Biochemist: Which surface of the target does the binder cover? I have a putative bacterial pterin-4-alpha-carbinolamine dehydratase and a 74-residue minibinder.

The target sequence is MPETLNPQQFNDLDNWDVDEKGQKISRSFKFKDFKEAWAFMSKCADYAEKMDHHPEWSNVYNKVEVTLTTHDAGGLTQKDLHLAQAMNSFSG

The starting binder is MSEEEKEFLENLELSVEMVKKMAGVSELEAEKNEDGSVDIIDPNEEKNEKYEISARLSRDEDGNIVFTLKIRDR

Modelled complex:
């Protein structure tokens, strides 16, 4: 079982919010249109599948809402940090 | 078929393919609910020891298509 990370380890992660309990991080991404939002999600899906770690997310037109947590660890792990960093990179 | 129905079905196809990719499954089914939303269902869910999948395509009050996906380890 992976060890959980402290919320402070996410301080340098741009544009993500840590919840009050330090168990989840979330971010909203906004794109020009649906095509760009879906292309972003597709890149994220490929990366998530390869690392075997999946976001909780939704898409409405040009917006993507993401929440990351490691359910079996009961909080945030290195996988959440790595996936969030990748998502930031894919967004531009 | 109306343009709204065509748009919804195109998005449903996209959503199903994304769920297949992320969950590593080859077959999914669409189950329409009374409110017009569609649940994307793993017909072999009871045999899937690895993931629990929750996926839905719907329209919000403004008519925007909403896709929601959660995949969790069992």
């Amino acid at each position: 079982m992976p060890e959980t990370l402290n919320p402070q380890q996410f301080n340098d992660l741009d544009n993500w919010d840590v919840d009050e309990k330090g168990q989840k991080i979330s971010r909203s991404f906004k794109f020009k249109d649906f095509k760009e939002a879906w292309a972003f999600m597709s890149k994220c899906a490929d990366y998530a599948e390869k690392m075997d770690h999946h976001p909780e997310w939704s898409n409405v037109y040009n917006k993507v809402e993401v929440t990351l947590t490691t359910h079996d660890a009961g909080g945030l792990t290195q996988k959440d940090l790595h996936l969030a960093q990748a998502m930031n990179s894919f967004s531009g | 078929m109306s343009e709204e129905e065509k748009e919804f079905l195109e998005n449903l196809e996209l959503s199903v393919e994304m769920v297949k990719k992320m969950a590593g499954v080859s077959e999914l089914e669409a189950e329409k609910n009374e409110d017009g939303s569609v649940d994307i269902i793993d017909p072999n869910e009871e045999k899937n020891e690895k993931y629990e999948i929750s996926a839905r395509l719907s329209r919000d009050e403004d008519g925007n298509i909403v896709f929601t996906l959660k995949i969790r380890d069992r």

Structural biologist: It covers a helix, a neighbouring strand and the loop between them. The binder's first helix lies against the target's helical face, from Phe34 to Asp46, while its fourth strand pairs with the target strand running from Glu56 to Val60. The target's Asp52, His54 and Pro55 sit in the connecting loop. All structures and outcomes here are computed rather than measured, with each edit's effect inferred from how a model rates the predicted interface.

Biochemist: With the starting binder as the template, what does p.Met18Leu do in the first helix?

Structural biologist: It gives a large predicted loss. The binder's Met18 rests against the target's Trp38 and Met41, and so does leucine, so the contacts alone don't explain the result. Methionine is unbranched and flexible, and may settle between these residues in a way that forked leucine cannot.

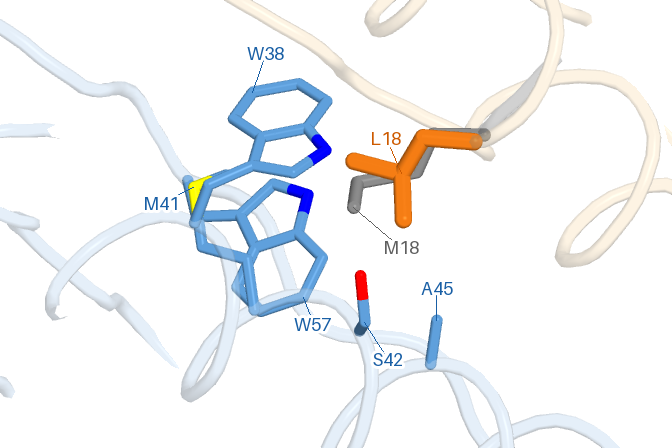
The edit p.Met18Leu near the target's Trp38 and Met41, with the old side chain in gray, the new one in orange and target residues in blue. In every panel, a dashed line is a polar contact in that particular model; the text follows the consensus of the predictions, so the two can differ.

Biochemist: What about p.Lys21Ile, a turn further along?

Structural biologist: That is a predicted loss. The binder's Lys21 lies against the target's Ala45 and forms a salt bridge with Asp46. Isoleucine gives up both and only grazes the target's Glu49. A salt bridge appears between the binder's Lys70 and the target's Glu56, but apparently does not compensate in this template.

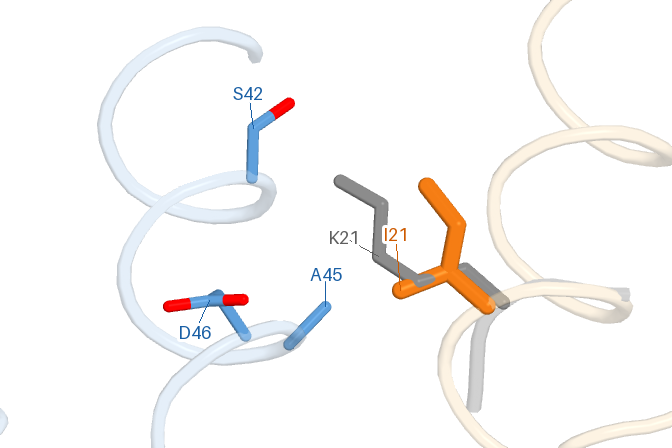
The edit p.Lys21Ile, with the target's Ser42, Ala45 and Asp46.

Biochemist: And next door, p.Met22Phe?

Structural biologist: The predicted loss is large. The binder's Met22 nestles among the target's Ala45, His54, Pro55 and Trp57, with a backbone hydrogen bond to His54. Phenylalanine keeps those neighbours and adds Ala48, but the hydrogen bond disappears. I infer that the rigid ring fits less comfortably, despite touching more of the target.

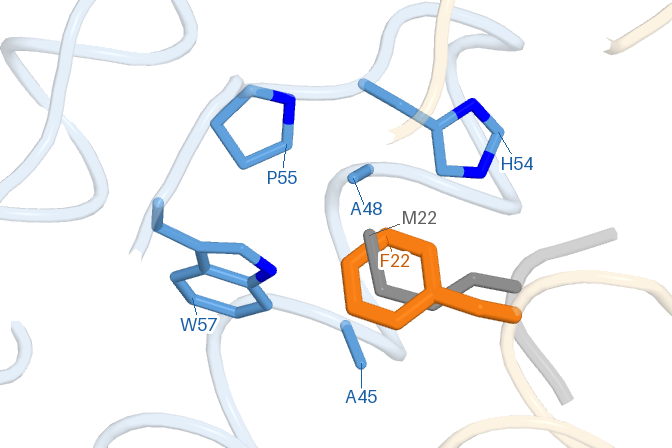
The edit p.Met22Phe, with the target's Ala45, Ala48, His54, Pro55 and Trp57.

Biochemist: In the fourth strand, how does p.Leu69Ile fare?

Structural biologist: It brings a large predicted loss. Both side chains lie against the target's Trp57, and both versions keep the backbone hydrogen bonding to it. Elsewhere, the binder's Lys21 slips off the target's Ala45, which hardly explains so much. Moving the branch closer to the backbone may spoil the fit against the tryptophan.

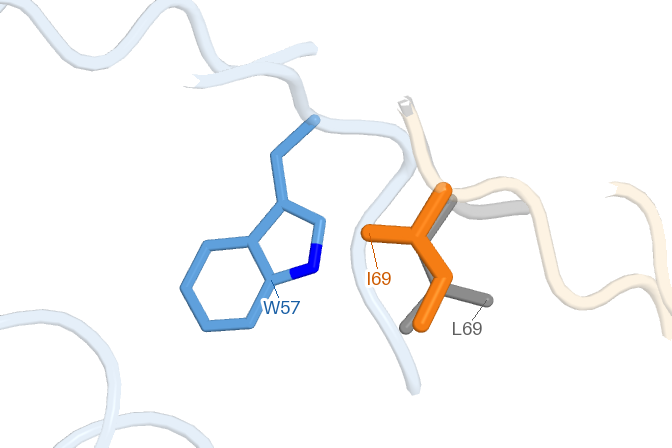
The edit p.Leu69Ile, with the target's Trp57.

Biochemist: What happens with p.Phe67Leu, on the same strand?

Structural biologist: A large loss is predicted here too. The binder's Phe67 presses its ring against the target's Trp38 and Met41, while its backbone pairs with Asn59. Leucine keeps the pairing but no longer reaches that hydrophobic patch. This comparison alone cannot tell us whether the missing ring or something particular to leucine is responsible.

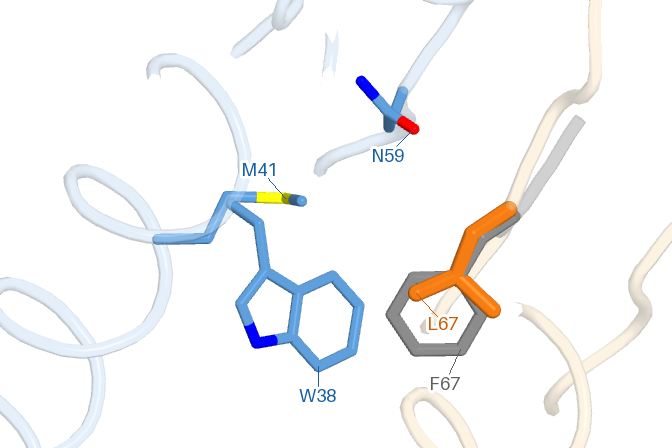
The edit p.Phe67Leu, with the target's Trp38, Met41 and Asn59.

Biochemist: Back in the first helix, what does p.Asn11Ser do?

Structural biologist: The prediction is essentially unchanged. The binder's Asn11 only brushes the target's Phe34, and the shorter serine makes no lasting contact, so there was probably little to lose. The binder's Lys21 again leaves the target's Ala45, this time without evident cost. The template stays as it is.

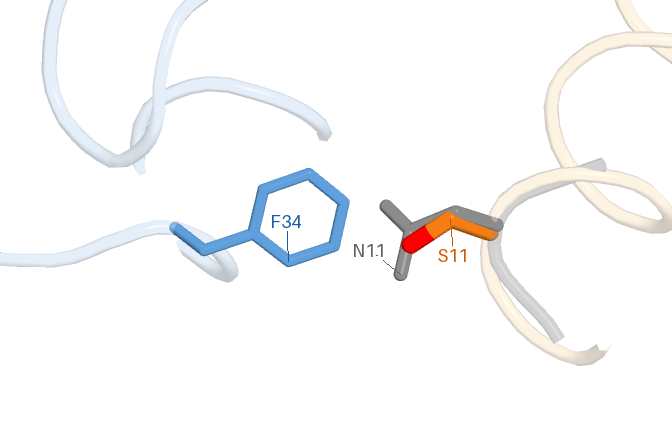
The edit p.Asn11Ser, with the target's Phe34.

Biochemist: How about p.Tyr51Val, in the third strand?

Structural biologist: That trial ends in a large predicted loss. The binder's Tyr51 hydrogen-bonds to the target's Asp52 and leans on His54. Valine has neither the hydroxyl nor the reach, and only skims His54. The binder's Asp73 also moves away from the like charge of the target's Asp72, but any relief seems outweighed by the weakened hold on the loop.

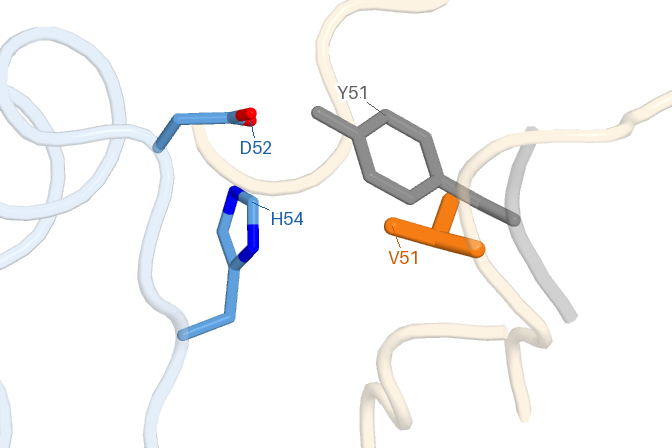
The edit p.Tyr51Val, with the target's Asp52 and His54.

Biochemist: What comes of p.Met18Ile?

Structural biologist: A large predicted loss. Isoleucine keeps methionine's contacts with the target's Trp38 and Met41 and adds Ser42 and Trp57. Its surroundings shift too: the binder's Leu14 gains a backbone hydrogen bond to Trp38, its Lys21 hydrogen-bonds to Ser42, and its Phe67 trades packing on Trp38 for Asn59. The branched side chain may be forcing a poorer arrangement, which the added contacts don't redeem.

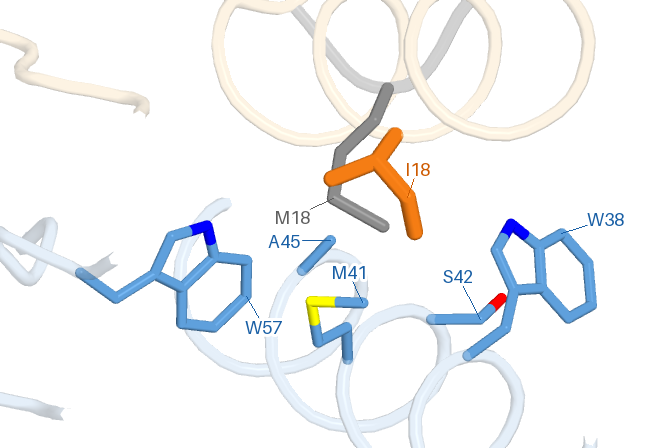
The edit p.Met18Ile, with the target's Trp38, Met41, Ser42 and Trp57.

Biochemist: And p.Phe67Thr?

Structural biologist: It comes out about level with the template. Like leucine, threonine keeps the backbone pairing with the target's Asn59 and loses Trp38 and Met41, so the missing ring cannot by itself explain leucine's result. Here the binder's Met18 spreads onto the target's Ser42 and Ala45, while Lys21 leaves Ala45. That repacking, or threonine's preference for strands, may compensate. The template retains Phe67.

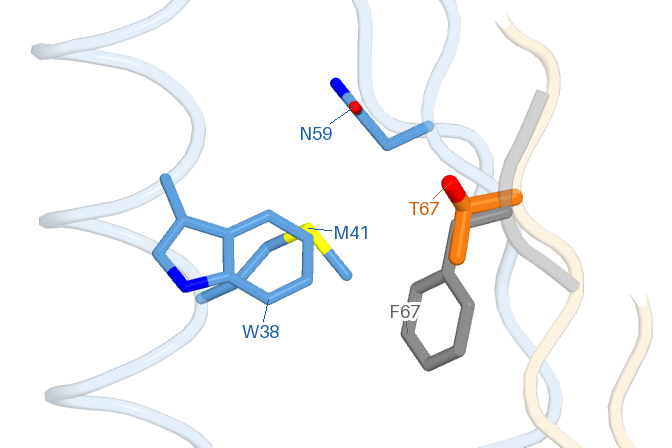
The edit p.Phe67Thr, with the target's Trp38, Met41 and Asn59.

Biochemist: What does p.Met18Val give?

Structural biologist: The result is a large predicted loss. Valine still touches the target's Trp38 but falls short of Met41. The binder's Met22 picks up the target's Ala48, and its Asp73 draws away from Asp72, without rescuing the design. Leucine, isoleucine and valine all fare badly here, which suggests that the site favors methionine's long, unbranched shape over hydrophobicity alone.

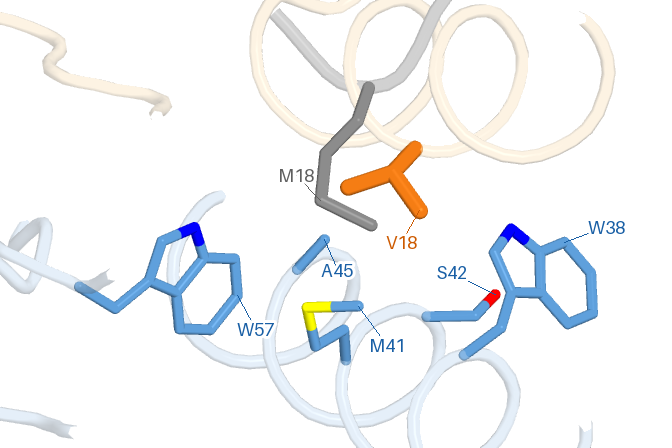
The edit p.Met18Val, with the target's Trp38 and Met41.

Biochemist: What is the effect of p.Asn11Arg?

Structural biologist: It produces a predicted gain. Where asparagine barely met the target's Phe34, arginine lies against it and also hydrogen-bonds to the target's Asn59. Its long chain can cover an aromatic surface while its tip reaches a polar partner, plausibly tying the binder's helix to both the target's helix and its strand. Arg11 is carried forward in the template.

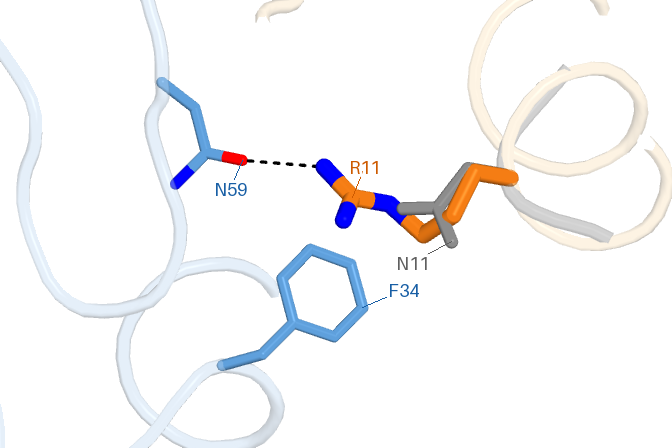
The edit p.Asn11Arg, with the target's Phe34 and Asn59.

Biochemist: On that template, how does p.Lys21Arg do?

Structural biologist: No appreciable change is predicted. The binder's Lys21 now contributes just its salt bridge to the target's Asp46, and arginine makes the same bridge. The two positive side chains appear interchangeable, and lysine stays.

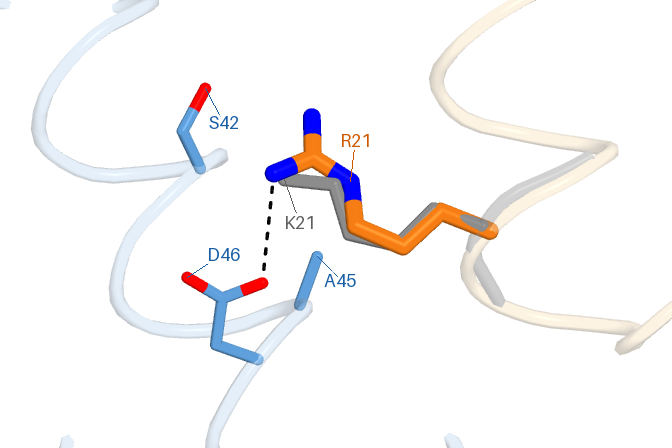
The edit p.Lys21Arg, with the target's Asp46.

Biochemist: And p.Lys70Gln, in the fourth strand?

Structural biologist: That is neutral in the prediction as well. The binder's Lys70 lies alongside the target's Glu56 without forming a salt bridge, and glutamine lies there in its place. The positive charge therefore seems to add little, even beside an acidic residue. The edit is not kept.

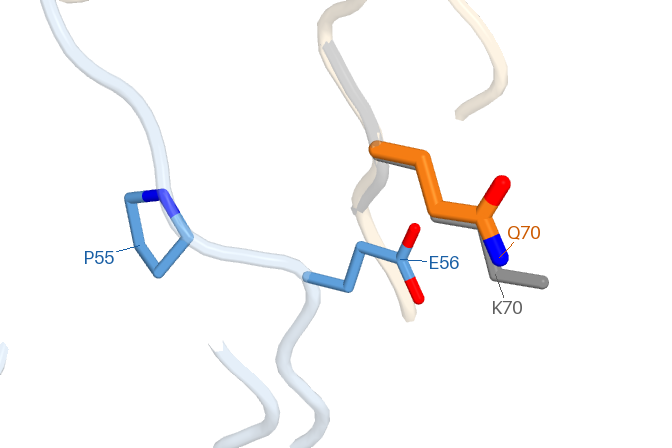
The edit p.Lys70Gln, with the target's Pro55 and Glu56.

Biochemist: What does p.Lys21Ile do now that Arg11 is present?

Structural biologist: This time it makes no real predicted difference. The salt bridge to the target's Asp46 goes, but isoleucine settles against Ala45, and the binder's Met18 gains contact with the target's Ser42. That packing may offset the bridge, or Arg11 may make the bridge less important. Lys21 remains, but the comparison shows that an edit's effect can depend on the template.

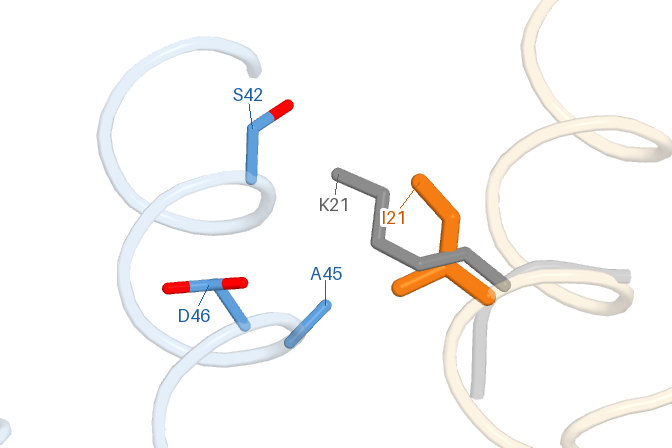
The edit p.Lys21Ile, with the target's Ser42, Ala45 and Asp46.

Biochemist: What about p.Thr68Tyr, in the fourth strand?

Structural biologist: There is a predicted gain. In this template the binder's Thr68 has only glancing contact with the target's Trp57 and Ser58. Tyrosine lies against the target's Glu56 and hydrogen-bonds to it. A ring bearing a hydroxyl suits glutamate, which offers both a short hydrocarbon stem and a carboxylate, and that probably reinforces the paired strands. Tyr68 joins Arg11 in the template.

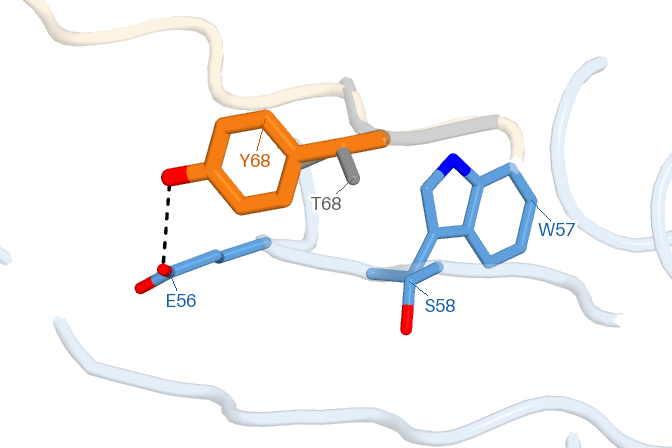
The edit p.Thr68Tyr, with the target's Glu56, Trp57 and Ser58.

Biochemist: With both in place, what does p.Lys21Ala do?

Structural biologist: The prediction holds roughly steady. Alanine gives up the salt bridge to the target's Asp46 and makes only a faint contact with Glu49. Since so small a side chain is tolerated, the bridge appears dispensable in this template. With nothing gained, Lys21 is retained.

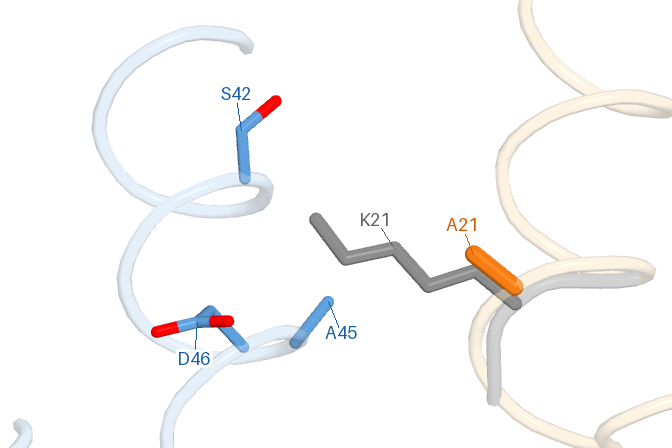
The edit p.Lys21Ala, with the target's Ala45 and Asp46.

Biochemist: And p.Asp73Pro, near the binder's C-terminus?

Structural biologist: It yields neither a predicted gain nor a loss. The binder's Asp73 sits near the target's Asp72, where the negative charges could repel. Proline removes that pairing and scarcely touches Asp72. Any repulsion may be mild at this edge of the interface, and the template is unchanged.

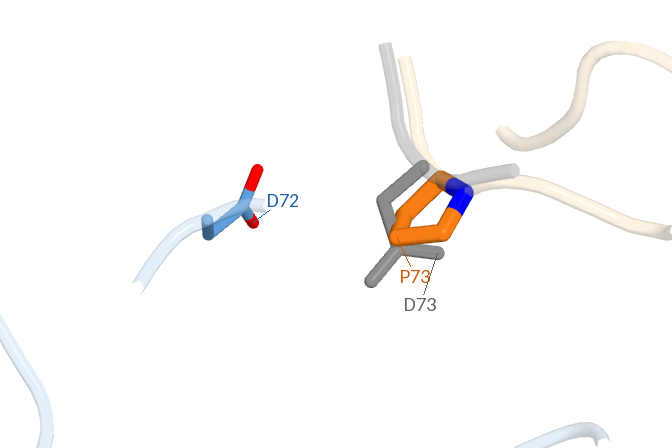
The edit p.Asp73Pro, with the target's Asp72.

Biochemist: So which design is best overall?

Structural biologist: The one carrying p.Asn11Arg/p.Thr68Tyr. It shows a large predicted gain over the start, and its interface is modelled with confidence, though whether it really binds is unknown.

Its sequence is MSEEEKEFLERLELSVEMVKKMAGVSELEAEKNEDGSVDIIDPNEEKNEKYEISARLSRDEDGNIVFYLKIRDR

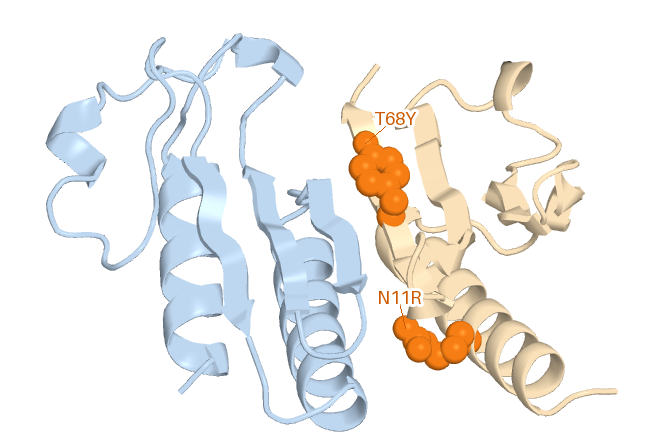
The final complex, with the target in pale blue, the binder in pale orange and the side chains of p.Asn11Arg/p.Thr68Tyr as orange spheres.

Biochemist: What does this target want from a binder?

Structural biologist: The predictions favor a closely fitted hydrophobic centre beside paired strands. On the binder, that means flexible Met18 against the target's Trp38 and Met41, Met22 in the pocket by His54 and Trp57, and Leu69 against Trp57. The binder's Leu14 also covers the target's Phe34 and Trp38, though no trial varies it. Position 67 keeps its backbone pairing with the target's Asn59 and accepts phenylalanine or threonine.

Around that centre, they favor long side chains that both pack and hydrogen-bond: the binder's Arg11 at the target's Phe34 and Asn59, Tyr51 at Asp52 and His54, and Tyr68 at Glu56. The charges at binder positions 21, 70 and 73 seem to matter little once Arg11 is present. The changes to avoid, by these predictions, are branched side chains at 18, phenylalanine at 22, valine at 51, leucine at 67 and isoleucine at 69.